# Remodelling an Antibody Fv Against a RelE/StbE-Family Toxin

The target is a type II toxin-antitoxin system mRNA interferase toxin of the RelE/StbE family, from Paracoccaceae; the sequence may be one domain of it.

Target sequence: MPSARPDWTDEARQDLAAIIAYIAADNPAAADAFLDRIIDRTDSLPHHPHAFRKGRLPGTREMVLHPHYILVYAPRADGILILRLLHSARNWP

Starting binder, an antibody Fv with VH and VL each numbered sequentially from 1: VH: QVQLVQSGAEVKKPGASVKVSCKASGYTSTRPFYNWVRQAPGQGLEWMGWILLDIGLVNYAQKVQGRVTMTADTSTSTAYMDLRSLRSDDTAVYYCARILRPGRRGDVDEDDVWGQGTTVTVSS VL: DIVMTQTPLSLSVTPGQPASISCKSSQSLLSSNGPSGLYWYLQKPGQPPQLLIYEISNRFSGVPDRFSGSGSGTDFTLKISRVEAEDVGIYYCMQVSLIQSTFGQGTKVEIK

Structure prediction before any mutation:
């Protein structure tokens, strides 16, 4: 049985879709590469749930995916929950 | 090695919905994209969109945007396509497929595999 | 959306003779970050499509070497050096991308 893969909130899925569409409008190959990077990085999270810096909300962590994008996630006893993908200049929450 | 087995034929009236299933059998170790493609009688192939199974990320063709929902059940390795507000021109064979992605570096589990197709007939 | 246009739409071939199918895209498929997503499929009567050629010119596993693909940018060609009876069916080019994929209209190949 493989390690539990991260769960995604609906908001995180919407964030990912919007970022992919934004990148693809300018460079479709870059959008493909970004999605591949997301897959690789999120597959590694269950193995290293506390490897990245503490997030701005309690109980969360933040992983830099690209100079301009940050993944916000919560490590939990039963796995990883991906909460948001944010542009790094964006104020959140 | 991977086979895609689809649910059986459906007959629907205009305005109804249909949900087609696509179950993968065999071992998979990657996070596949499941494409949906349809073919009206005597017509060519039309791409409808894809779902990325584990994440649940979807991308729909513009023509069906707003009427389609693609979902998946990772525990049973099954993808679903739900088409709503059916019209007579939705009559088609619906295929699920794993389509090779351009430039996949060293992904030995990448394959090109098509389901057997599901006939959906929409008639009064 | 990228439009894929095939010519001819129908082709009648004497067995053993060559066949050639053209596919043109409405936008360039050149990519700075990887190979072009231009594929060729054969749909034999009563069957789902089968992949023949991926990324312009690469034969898929089990595809005979009488099939070859070529082209670049917006112009692509599938060639069959000697058409055999089992080659009858409808041939589709397909542009494959993450954002949107598109099939050509299809080319019906028959034996005369």
């Amino acid at each position: 049985m493989p390690s539990a893969r991260p769960d995604w909130t609906d908001e995180a899925r919407q964030d990912l879709a919007a970022i992919i569409a934004y990148i693809a409008a300018d460079n479709p190959a870059a959008a493909d590469a970004f999605l591949d990077r997301i897959i690789d990085r999120t597959d590694s999270l269950p193995h290293h749930p506390h490897a990245f810096r503490k997030g701005r909300l309690p109980g969360t962590r933040e992983m830099v995916l690209h100079p301009h994008y940050i993944l916000v996630y919560a490590p939990r006893a039963d796995g990883i929950l991906i909460l948001r993908l944010l542009h790094s200049a964006r104020n959140w929450p | 090695q991977v086979q895609l087995v689809q649910s059986g034929a459906e007959v629907k009236k205009p305005g109804a919905s249909v949900k087609v299933s696509c179950k993968a059998s065999g071992y998979t170790s990657t996070r596949p994209f499941y494409n949906w493609v349809r073919q009206a009688p005597g017509q060519g192939l039309e791409w409808m969109g894809w779902i990325l199974l584990d994440i649940g990320l979807v991308n729909y063709a513009q023509k069906v945007q707003g009427r389609v929902t693609m979902t998946a059940d990772t525990s049973t390795s099954t993808a679903y396509m739900d088409l709503r507000s059916l019209r007579s021109d939705d009559t088609a064979v619906y295929y699920c497929a794993r389509i090779l992605r351009p430039g996949r570096r060293g992904d030995v589990d990448e394959d090109d595999v098509w389901g057997q197709g599901t006939t959906v007939t929409v008639s009064s | 959306d990228i439009v894929m246009t095939q010519t001819p739409l129908s082709l009648s071939v004497t067995p053993g003779q060559p066949a050639s199918i053209s596919c043109k895209s409405s936008q360039s498929l050149l990519s700075s970050n990887g190979p072009s997503g231009l594929y060729w499929y054969l749909q034999k009567p009563g069957q789902p499509p089968q992949l023949l050629i991926y990324e312009i010119s690469n034969r898929f596993s089990g595809v005979p070497d009488r099939f070859s693909g070529s082209g670049s940018g917006t112009d692509f060609t599938l060639k069959i050096s000697r058409v055999e009876a089992e080659d009858v069916g409808i041939y589709y080019c397909m542009q494959v991308s993450l954002i949107q994929s598109t099939f050509g209209q299809g080319t019906k190949v028959e034996i005369k």

No laboratory test stands behind what follows: every structure, and every stated effect on binding, comes from a structure prediction model.

## 1. VH R31W + F33N + L57R

The reference is always the best design so far, here the starting one. What happens when its VH takes R31W + F33N in CDR-H1 and L57R in CDR-H2?

Prediction: This variant is expected to hurt binding badly, so the reference stays. There, VH Arg31 touches the target's Ile39 and forms a salt bridge with its Asp43, despite lying near its like-charged Arg5. VH Phe33 meets the target's Leu35, and VH Leu57 meets its Leu16, Ala17 and Leu35. The variant's own pose is too uncertain to read. A charged Arg57 may suit that greasy surface poorly, but the three swaps cannot be separated.

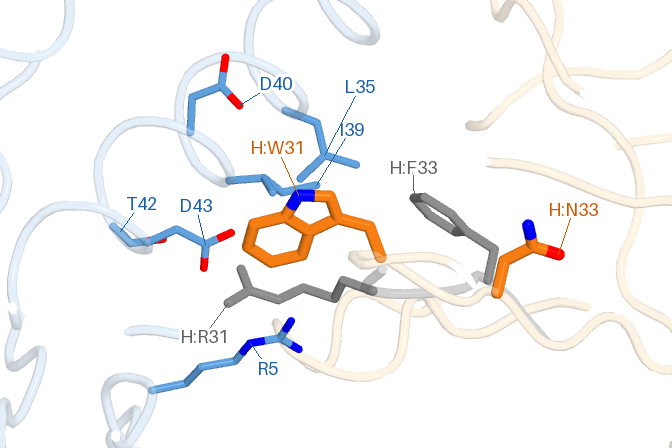
VH R31W and F33N laid onto the earlier design's pose, with old side chains gray, new ones orange and target residues, including Arg5, Leu35 and Ile39, blue. Only one of the repeated predictions is pictured each time, with dashes for its possible hydrogen bonds; the text counts only contacts that most of the models share.

## 2. VH D54S

What does the single swap D54S, in CDR-H2 of VH, do to the reference?

Prediction: Predicted affinity is higher, and D54S joins the reference. VH Asp54 both touches the target's Arg5 and forms a salt bridge with it; Ser54 keeps the touch but gives up the charge pairing. That loss would usually look like a cost, so the contacts do not explain the gain. As the only swap, D54S still earns the credit.

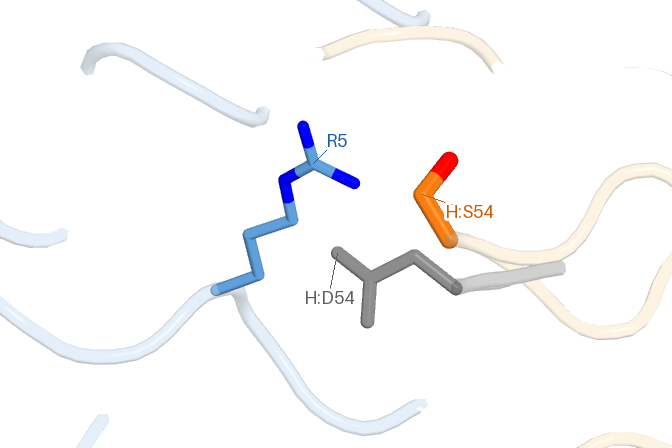
VH D54S beside the target's Arg5.

## 3. VL S31W + I99V + Q100G

Now VL changes: S31W in CDR-L1, with I99V + Q100G in CDR-L3. Better, worse or level?

Prediction: The variant is predicted to boost binding, and all three swaps are carried forward. VL Ser31 only grazes the target's Ala29, whereas Trp31 lies against its Pro28. Val99 keeps the contact Ile99 has with the target's Ala24 and adds Ala21. Position 100 has no steady contact either way. Trp31's larger aromatic surface may help, though nothing here isolates it.

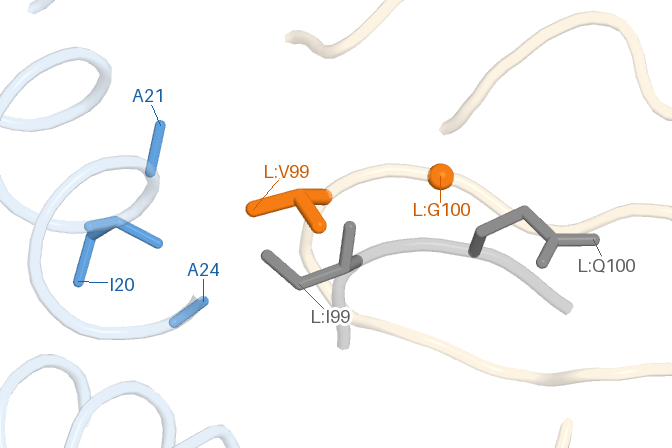
VL I99V and Q100G near the target's Ile20, Ala21 and Ala24.

## 4. VH R104N

How does the reference respond to R104N, in CDR-H3 of VH?

Prediction: Binding is expected to stay about level, so the reference is unchanged. VH Arg104 forms salt bridges with the target's Asp32 and Asp36; neutral Asn104 makes no steady contact. Elsewhere, VL Leu98 gains a contact with the target's Asp32 while VH Leu52 loses one with its Leu35. The rest of the interface perhaps compensates for the missing charge.

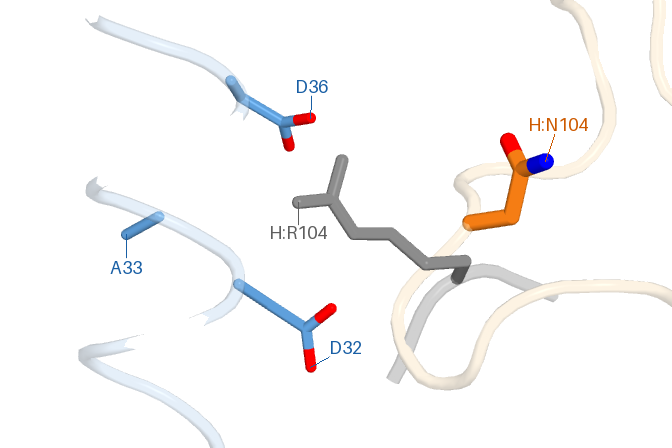
VH R104N near the target's Asp32, Ala33 and Asp36.

## 5. VH R31K + R104Q, VL G34A

What if VH takes R31K in CDR-H1 and R104Q in CDR-H3, while VL takes G34A in CDR-L1?

Prediction: This combination is predicted to diminish binding, and the reference holds. VH Lys31 keeps Arg31's contact with the target's Ile39 and salt bridge with its Asp40, but not the one with its Asp36. VH Gln104 replaces salt bridges to the target's Asp32 and Asp36 with a hydrogen bond to Asp36. VL position 34 merely grazes the target's Ala29 before and after. Since losing the charge at 104 costs little in R104N, the cause of this drop stays open.

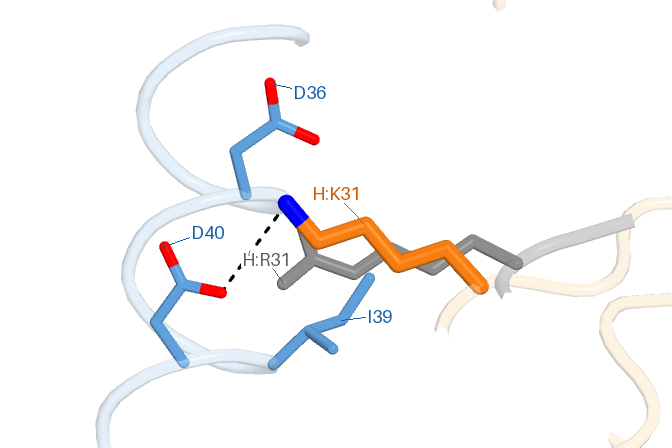
VH R31K near the target's Asp36, Ile39 and Asp40.

## 6. VH R31K + Y34T, VL P35I

R31K returns in different company: Y34T, also in CDR-H1, and VL P35I in CDR-L1. What now?

Prediction: The variant is expected to help, and all three swaps enter the reference. VH Lys31 again pairs with the target's Asp40 and touches its Ile39, this time resting against its Asp36 too. VH position 34 and VL position 35 have no steady target contact before or after. VL Trp31 now also reaches the target's Ala29 and Asp32, which may contribute. Because R31K also appears in the weaker variant before this one, it cannot claim the gain alone.

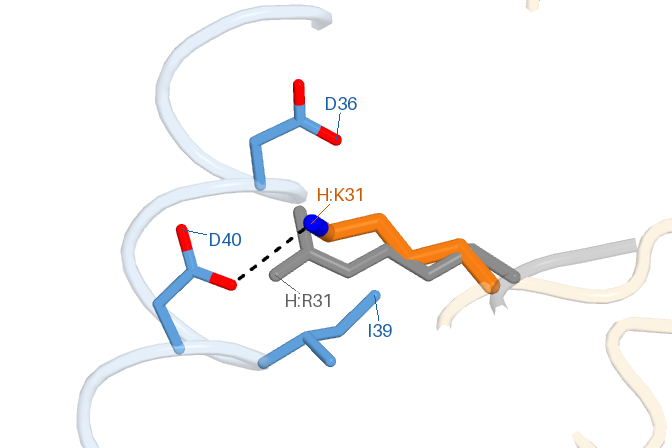
VH R31K, as modelled in this variant, near the target's Asp36, Ile39 and Asp40.

## 7. VL W31F + L98H + V99M

Three VL positions change at once: W31F in CDR-L1 and L98H + V99M in CDR-L3. Does the light chain tolerate it?

Prediction: Predicted affinity is far lower, and the reference stays. VL Phe31 keeps Trp31's contact with the target's Pro28 but loses those with its Ala29 and Asp32, perhaps because Phe is smaller. VL His98 gives up the target's Leu35, touches its Ile20, Ala24, Pro28 and Ala31, and hydrogen-bonds to its Asp32. VL Met99 shifts from the target's Ala24 to its Ala21. Which swap does most harm is unknown.

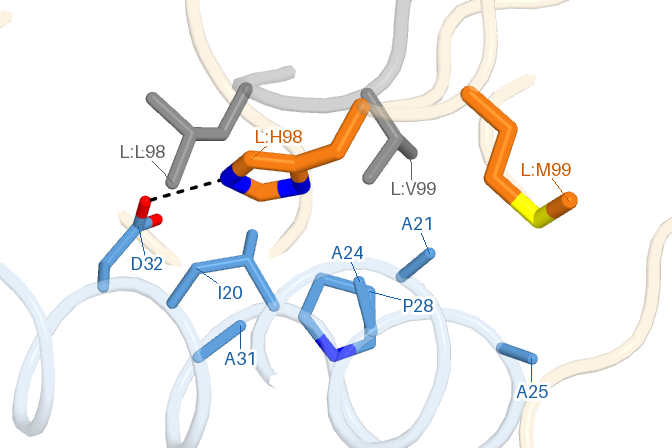
VL L98H and V99M near target residues including Ile20, Ala24, Pro28 and Asp32.

## 8. VH S54E + I55R, VL S32F

What follows from S54E + I55R in CDR-H2 of VH, together with S32F in CDR-L1 of VL?

Prediction: The variant is predicted to diminish binding strongly; nothing is carried forward. VH Glu54 adds a salt bridge to the target's Arg5, which Ser54 only touches. VH Ile55 contacts the target's Trp8 and makes a backbone hydrogen bond to its Arg13; Arg55 loses both, and gains a salt bridge with the target's Asp43. VL Ser32's hydrogen bond to the target's Asn27 gives way to Phe32 lying against Asp26 and Asn27. Arg55 also sits near the target's like-charged Arg5, a plausible part of the penalty.

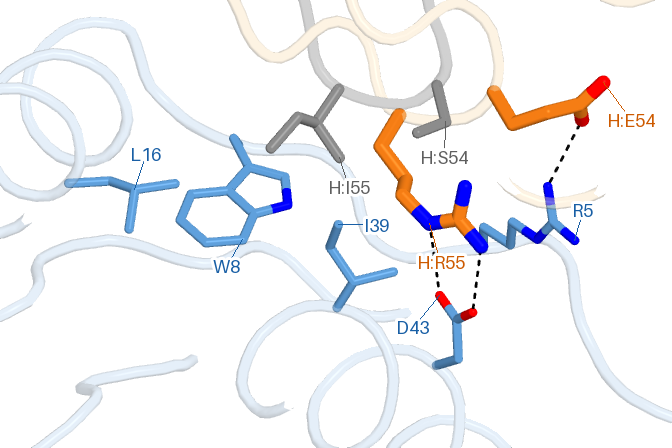
VH S54E and I55R near the target's Arg5, Trp8, Leu16, Ile39 and Asp43.

## 9. VH P32V + L53P + R104K

VH now takes one swap in each CDR: P32V, L53P and R104K, in order. Where does binding go?

Prediction: Upward: predicted affinity is higher, and all three swaps join the reference. VH Lys104 preserves both of Arg104's salt bridges, to the target's Asp32 and Asp36, as its like charge would allow. VH positions 32 and 53 have no steady contact before or after. Nearby, VH Thr30 gains a contact and a hydrogen bond with the target's Asp43. The gain belongs to the set, not to any one swap.

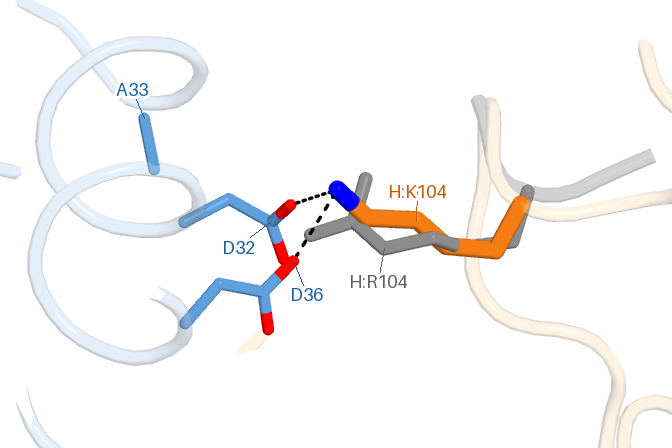
VH R104K near the target's Asp32, Ala33 and Asp36.

## 10. VH G56E + K104N, VL W31M

What happens with G56E in CDR-H2 and K104N in CDR-H3 of VH, plus W31M in CDR-L1 of VL?

Prediction: This variant is expected to hurt, leaving the reference as it was. VH position 56 barely grazes the target's Arg13, as Gly or as Glu. VH Asn104 loses Lys104's salt bridges to the target's Asp32 and Asp36. VL Met31 keeps the target's Pro28 but not its Ala29 or Asp32; lacking Trp's broad aromatic ring, it may simply cover less.

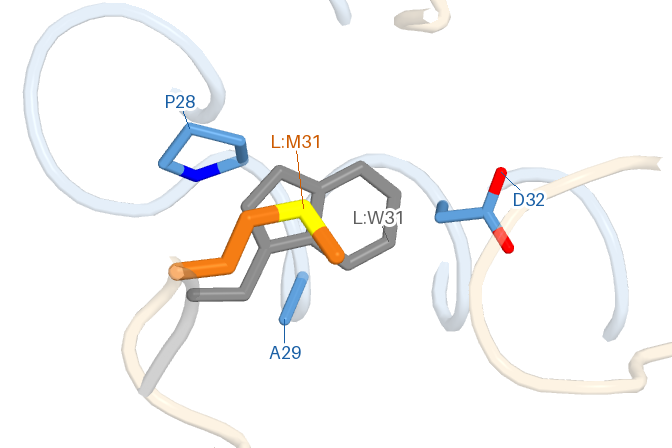
VL W31M near the target's Pro28, Ala29 and Asp32.

## 11. VH L57I + K104V, VL L98E

Can the reference accept L57I in CDR-H2 and K104V in CDR-H3 of VH, with L98E in CDR-L3 of VL?

Prediction: Predicted affinity falls steeply, and the reference remains. It has VH Leu57 on the target's Leu16 and Ala17, VH Lys104 paired with its Asp32 and Asp36, and VL Leu98 against its Ile20, Asp32 and Leu35. The model cannot place the variant reliably, so no new contacts can be trusted. A negative Glu98 near the target's Asp32 is one likely source of trouble.

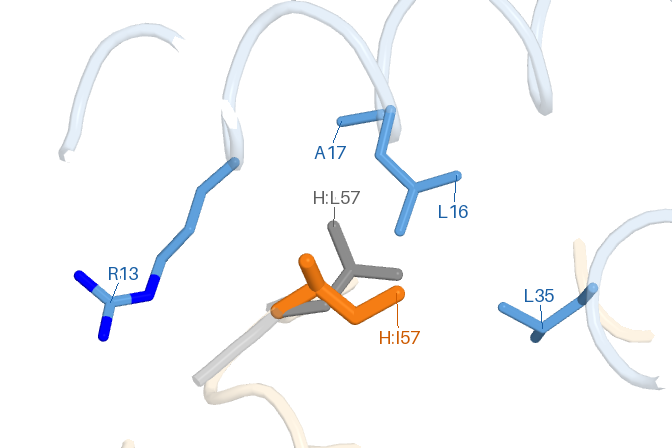
VH L57I near the target's Arg13, Leu16, Ala17 and Leu35.

## 12. VH F33I + L52Y, VL N33D

How does binding change with F33I in CDR-H1 and L52Y in CDR-H2 of VH, and N33D in CDR-L1 of VL?

Prediction: A large loss is expected, so the reference stands. VH Ile33 barely reaches the target's Leu35, which Phe33 rests against; its smaller, non-aromatic side chain may be why. VH Tyr52 keeps Leu52's contacts with the target's Leu35 and Ile39. VL Asp33 only grazes the target's Ala29, where Asn33 sits firmly. These modest shifts do not fully explain so large a drop.

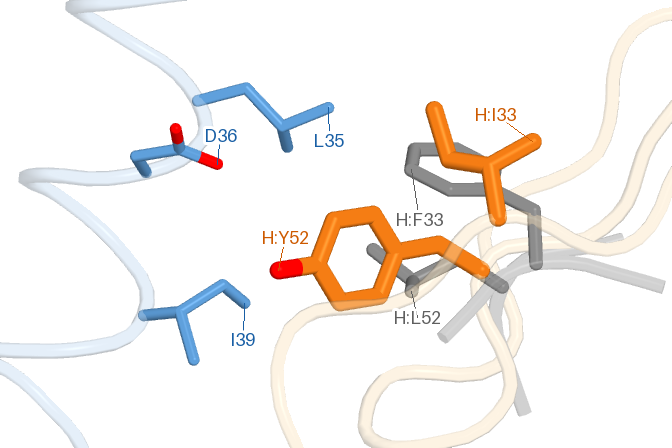
VH F33I and L52Y near the target's Leu35, Asp36 and Ile39.

## 13. VH T30Q + K31R + F33L

Three swaps share CDR-H1 of VH: T30Q, K31R and F33L. What is their combined effect?

Prediction: Almost none: binding is predicted to hold level, and the reference is kept. VH Gln30 barely grazes the target's Arg5, losing Thr30's contacts with Arg5 and Asp43. VH Leu33 has no steady contact, unlike Phe33. VH Arg31 keeps Lys31's salt bridge with the target's Asp40 and adds one with its Asp43, which may offset those losses.

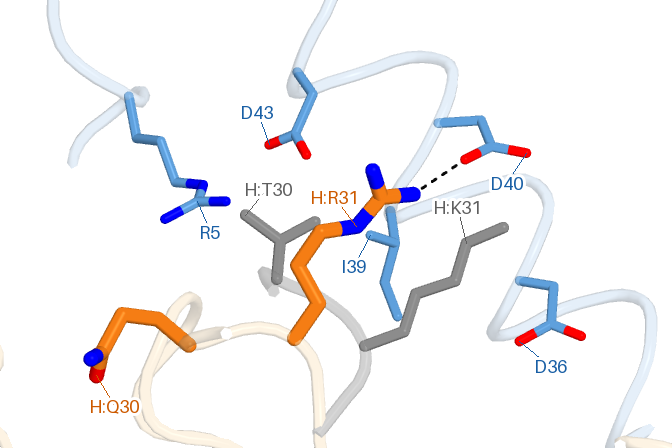
VH T30Q and K31R near the target's Arg5, Asp36, Ile39, Asp40 and Asp43.

## 14. VH G56Y

What does G56Y alone do, in CDR-H2 of VH?

Prediction: It is predicted to diminish binding, and Gly56 stays in the reference. Gly56 barely grazes the target's Arg13, whereas Tyr56 rests against it and makes a backbone hydrogen bond to it. VH Thr30 loses its contact with the target's Arg5. Local contact grows while predicted binding falls, so the contacts do not explain the result; Tyr's bulk may be a poor fit.

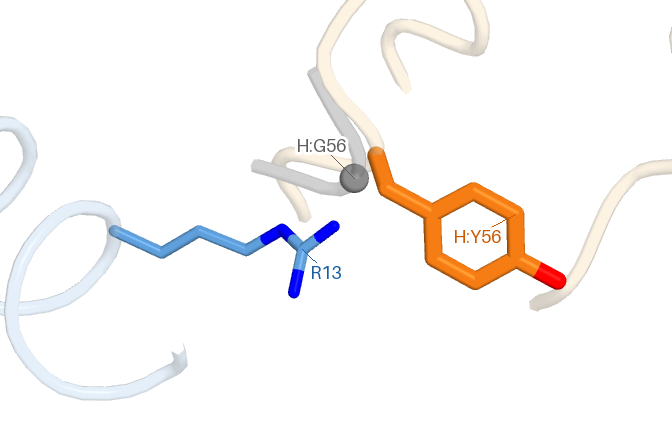
VH G56Y beside the target's Arg13.

## 15. VH R101K + K104E, VL L98N

What if CDR-H3 of VH takes R101K + K104E and CDR-L3 of VL takes L98N?

Prediction: The variant is expected to hurt binding severely; the reference is unchanged. VH Lys101 keeps Arg101's salt bridge with the target's Asp36 but loses the one with its Asp32. VH Glu104 makes no steady contact, and its negative charge probably suits this acidic surface badly. VL Asn98 hydrogen-bonds to the target's Asp32 but abandons its Ile20 and Leu35.

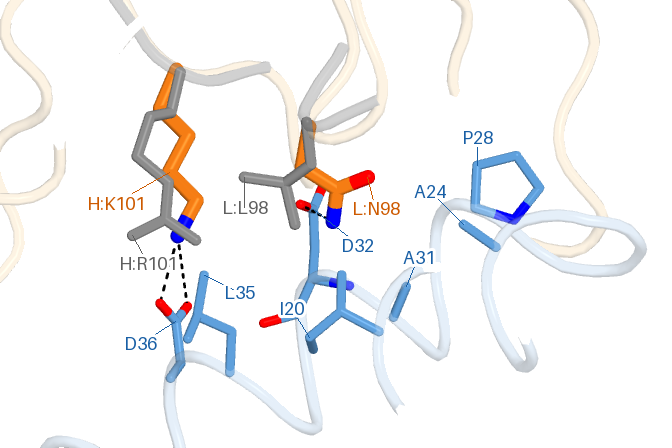
VH R101K and VL L98N near target residues including Ile20, Asp32, Leu35 and Asp36.

## 16. VH K31R + R101K + K104G

Three positively charged VH positions change together: K31R in CDR-H1, R101K + K104G in CDR-H3. Is the balance kept?

Prediction: No; predicted affinity is much lower, and the reference persists. VH Arg31 adds a salt bridge with the target's Asp43 to the one with Asp40. VH Lys101 pairs only with the target's Asp32, no longer with its Asp36. VH Gly104, having no side chain to offer, makes no steady contact. Weaker charge pairing around Asp32 and Asp36 may be behind the drop.

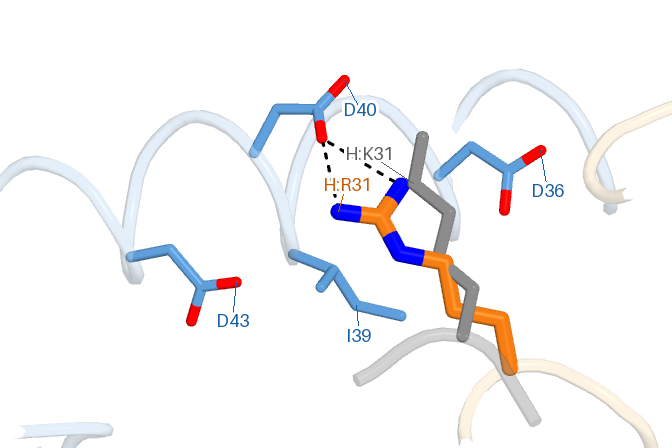
VH K31R near the target's Asp36, Ile39, Asp40 and Asp43.

## 17. VH T30N + F33P, VL W31S

What becomes of the reference with T30N + F33P in CDR-H1 of VH and W31S in CDR-L1 of VL?

Prediction: Binding is predicted to suffer greatly, so none of these swaps is kept. VH Asn30 barely grazes the target's Arg5 and loses its Asp43. VH Pro33 no longer meets the target's Leu35. VL Ser31 has no steady contact, where Trp31 covers the target's Pro28, Ala29 and Asp32; Ser is probably too small to reach them.

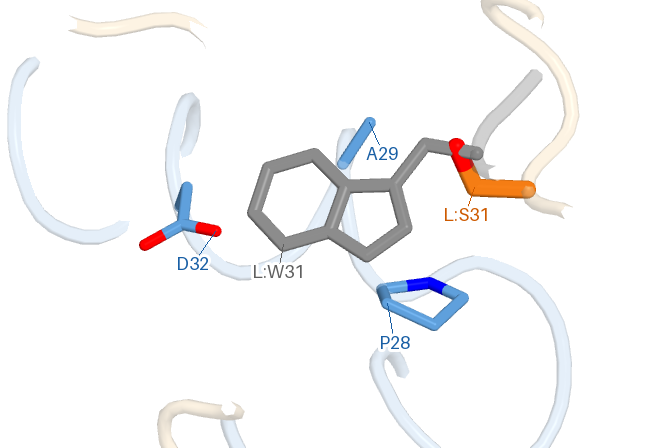
VL W31S near the target's Pro28, Ala29 and Asp32.

## 18. VH T30V + I55E, VL V99I

How does the reference fare with T30V in CDR-H1 and I55E in CDR-H2 of VH, and V99I in CDR-L3 of VL?

Prediction: The combination is expected to hurt, and the reference survives intact. VH Val30 still touches the target's Arg5 but loses Thr30's contact and hydrogen bond with its Asp43, as a nonpolar side chain must lose the latter. VH Glu55 gains a salt bridge with the target's Arg5 and keeps Ile55's contact with Trp8, but leaves Leu16. VL Ile99 settles on the target's Ala24, which Val99 barely grazes.

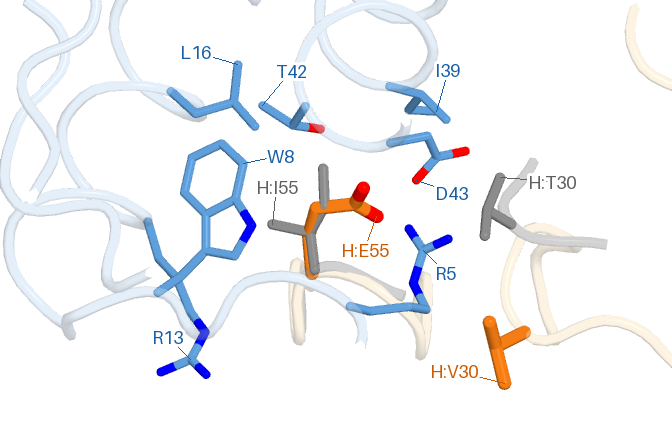
VH T30V and I55E near target residues including Arg5, Trp8, Arg13, Leu16 and Asp43.

## The overall best design

The best design is the reference set by P32V + L53P + R104K. Relative to the start, it carries VH R31K + P32V + Y34T + L53P + D54S + R104K and VL S31W + P35I + I99V + Q100G. Its predicted affinity is far higher than the starting design's.

Final design: VH: QVQLVQSGAEVKKPGASVKVSCKASGYTSTKVFTNWVRQAPGQGLEWMGWILPSIGLVNYAQKVQGRVTMTADTSTSTAYMDLRSLRSDDTAVYYCARILRPGKRGDVDEDDVWGQGTTVTVSS VL: DIVMTQTPLSLSVTPGQPASISCKSSQSLLWSNGISGLYWYLQKPGQPPQLLIYEISNRFSGVPDRFSGSGSGTDFTLKISRVEAEDVGIYYCMQVSLVGSTFGQGTKVEIK

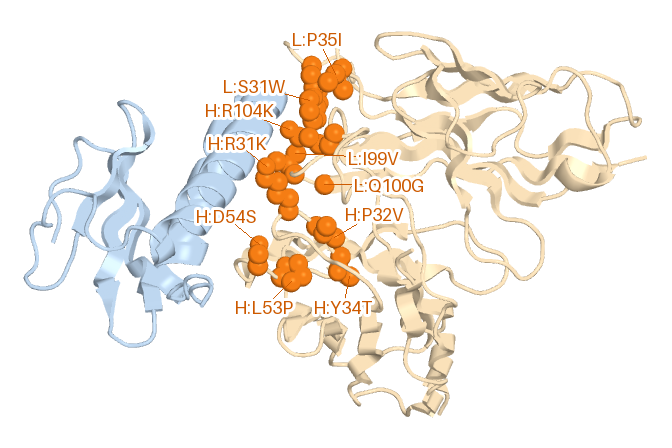
The whole final complex, target pale blue and binder pale orange, with side chains that differ from the start shown as orange spheres.

## What this target wants from a binder

The predictions favor positive charge facing the target's acidic helix residues. At VH 31, Lys and Arg both serve, pairing with Asp40 and sometimes its neighbors. VH Arg101 and Lys104 pair with Asp32 and Asp36. Position 104 is forgiving in isolation, since Asn alone changes little, but Gln, Val, Glu and Gly there appear only in weaker combinations, as does Lys at 101.

Greasy side chains suit the surface between those charges. VH Leu57 covers Leu16 and Ala17, VH Ile55 meets Trp8 and Leu16, and VL Leu98 meets Ile20 and Leu35; polar or charged replacements at these positions occur only in losing mixtures. VH Phe33 rests on Leu35, though Leu is tolerated in one mixture. VL 31 appears to want a broad aromatic: Trp spans Pro28, Ala29 and Asp32, while Phe, Met and Ser reach less, always alongside other swaps.

Two lessons rest on single swaps. At VH 54, near Arg5, Ser is favored over Asp, even though Asp forms a salt bridge. At VH 56, Gly is favored over Tyr, even though Tyr touches more of Arg13. So the thing to avoid is judging a swap by its contacts alone: an added salt bridge or a larger side chain is no promise of better predicted binding.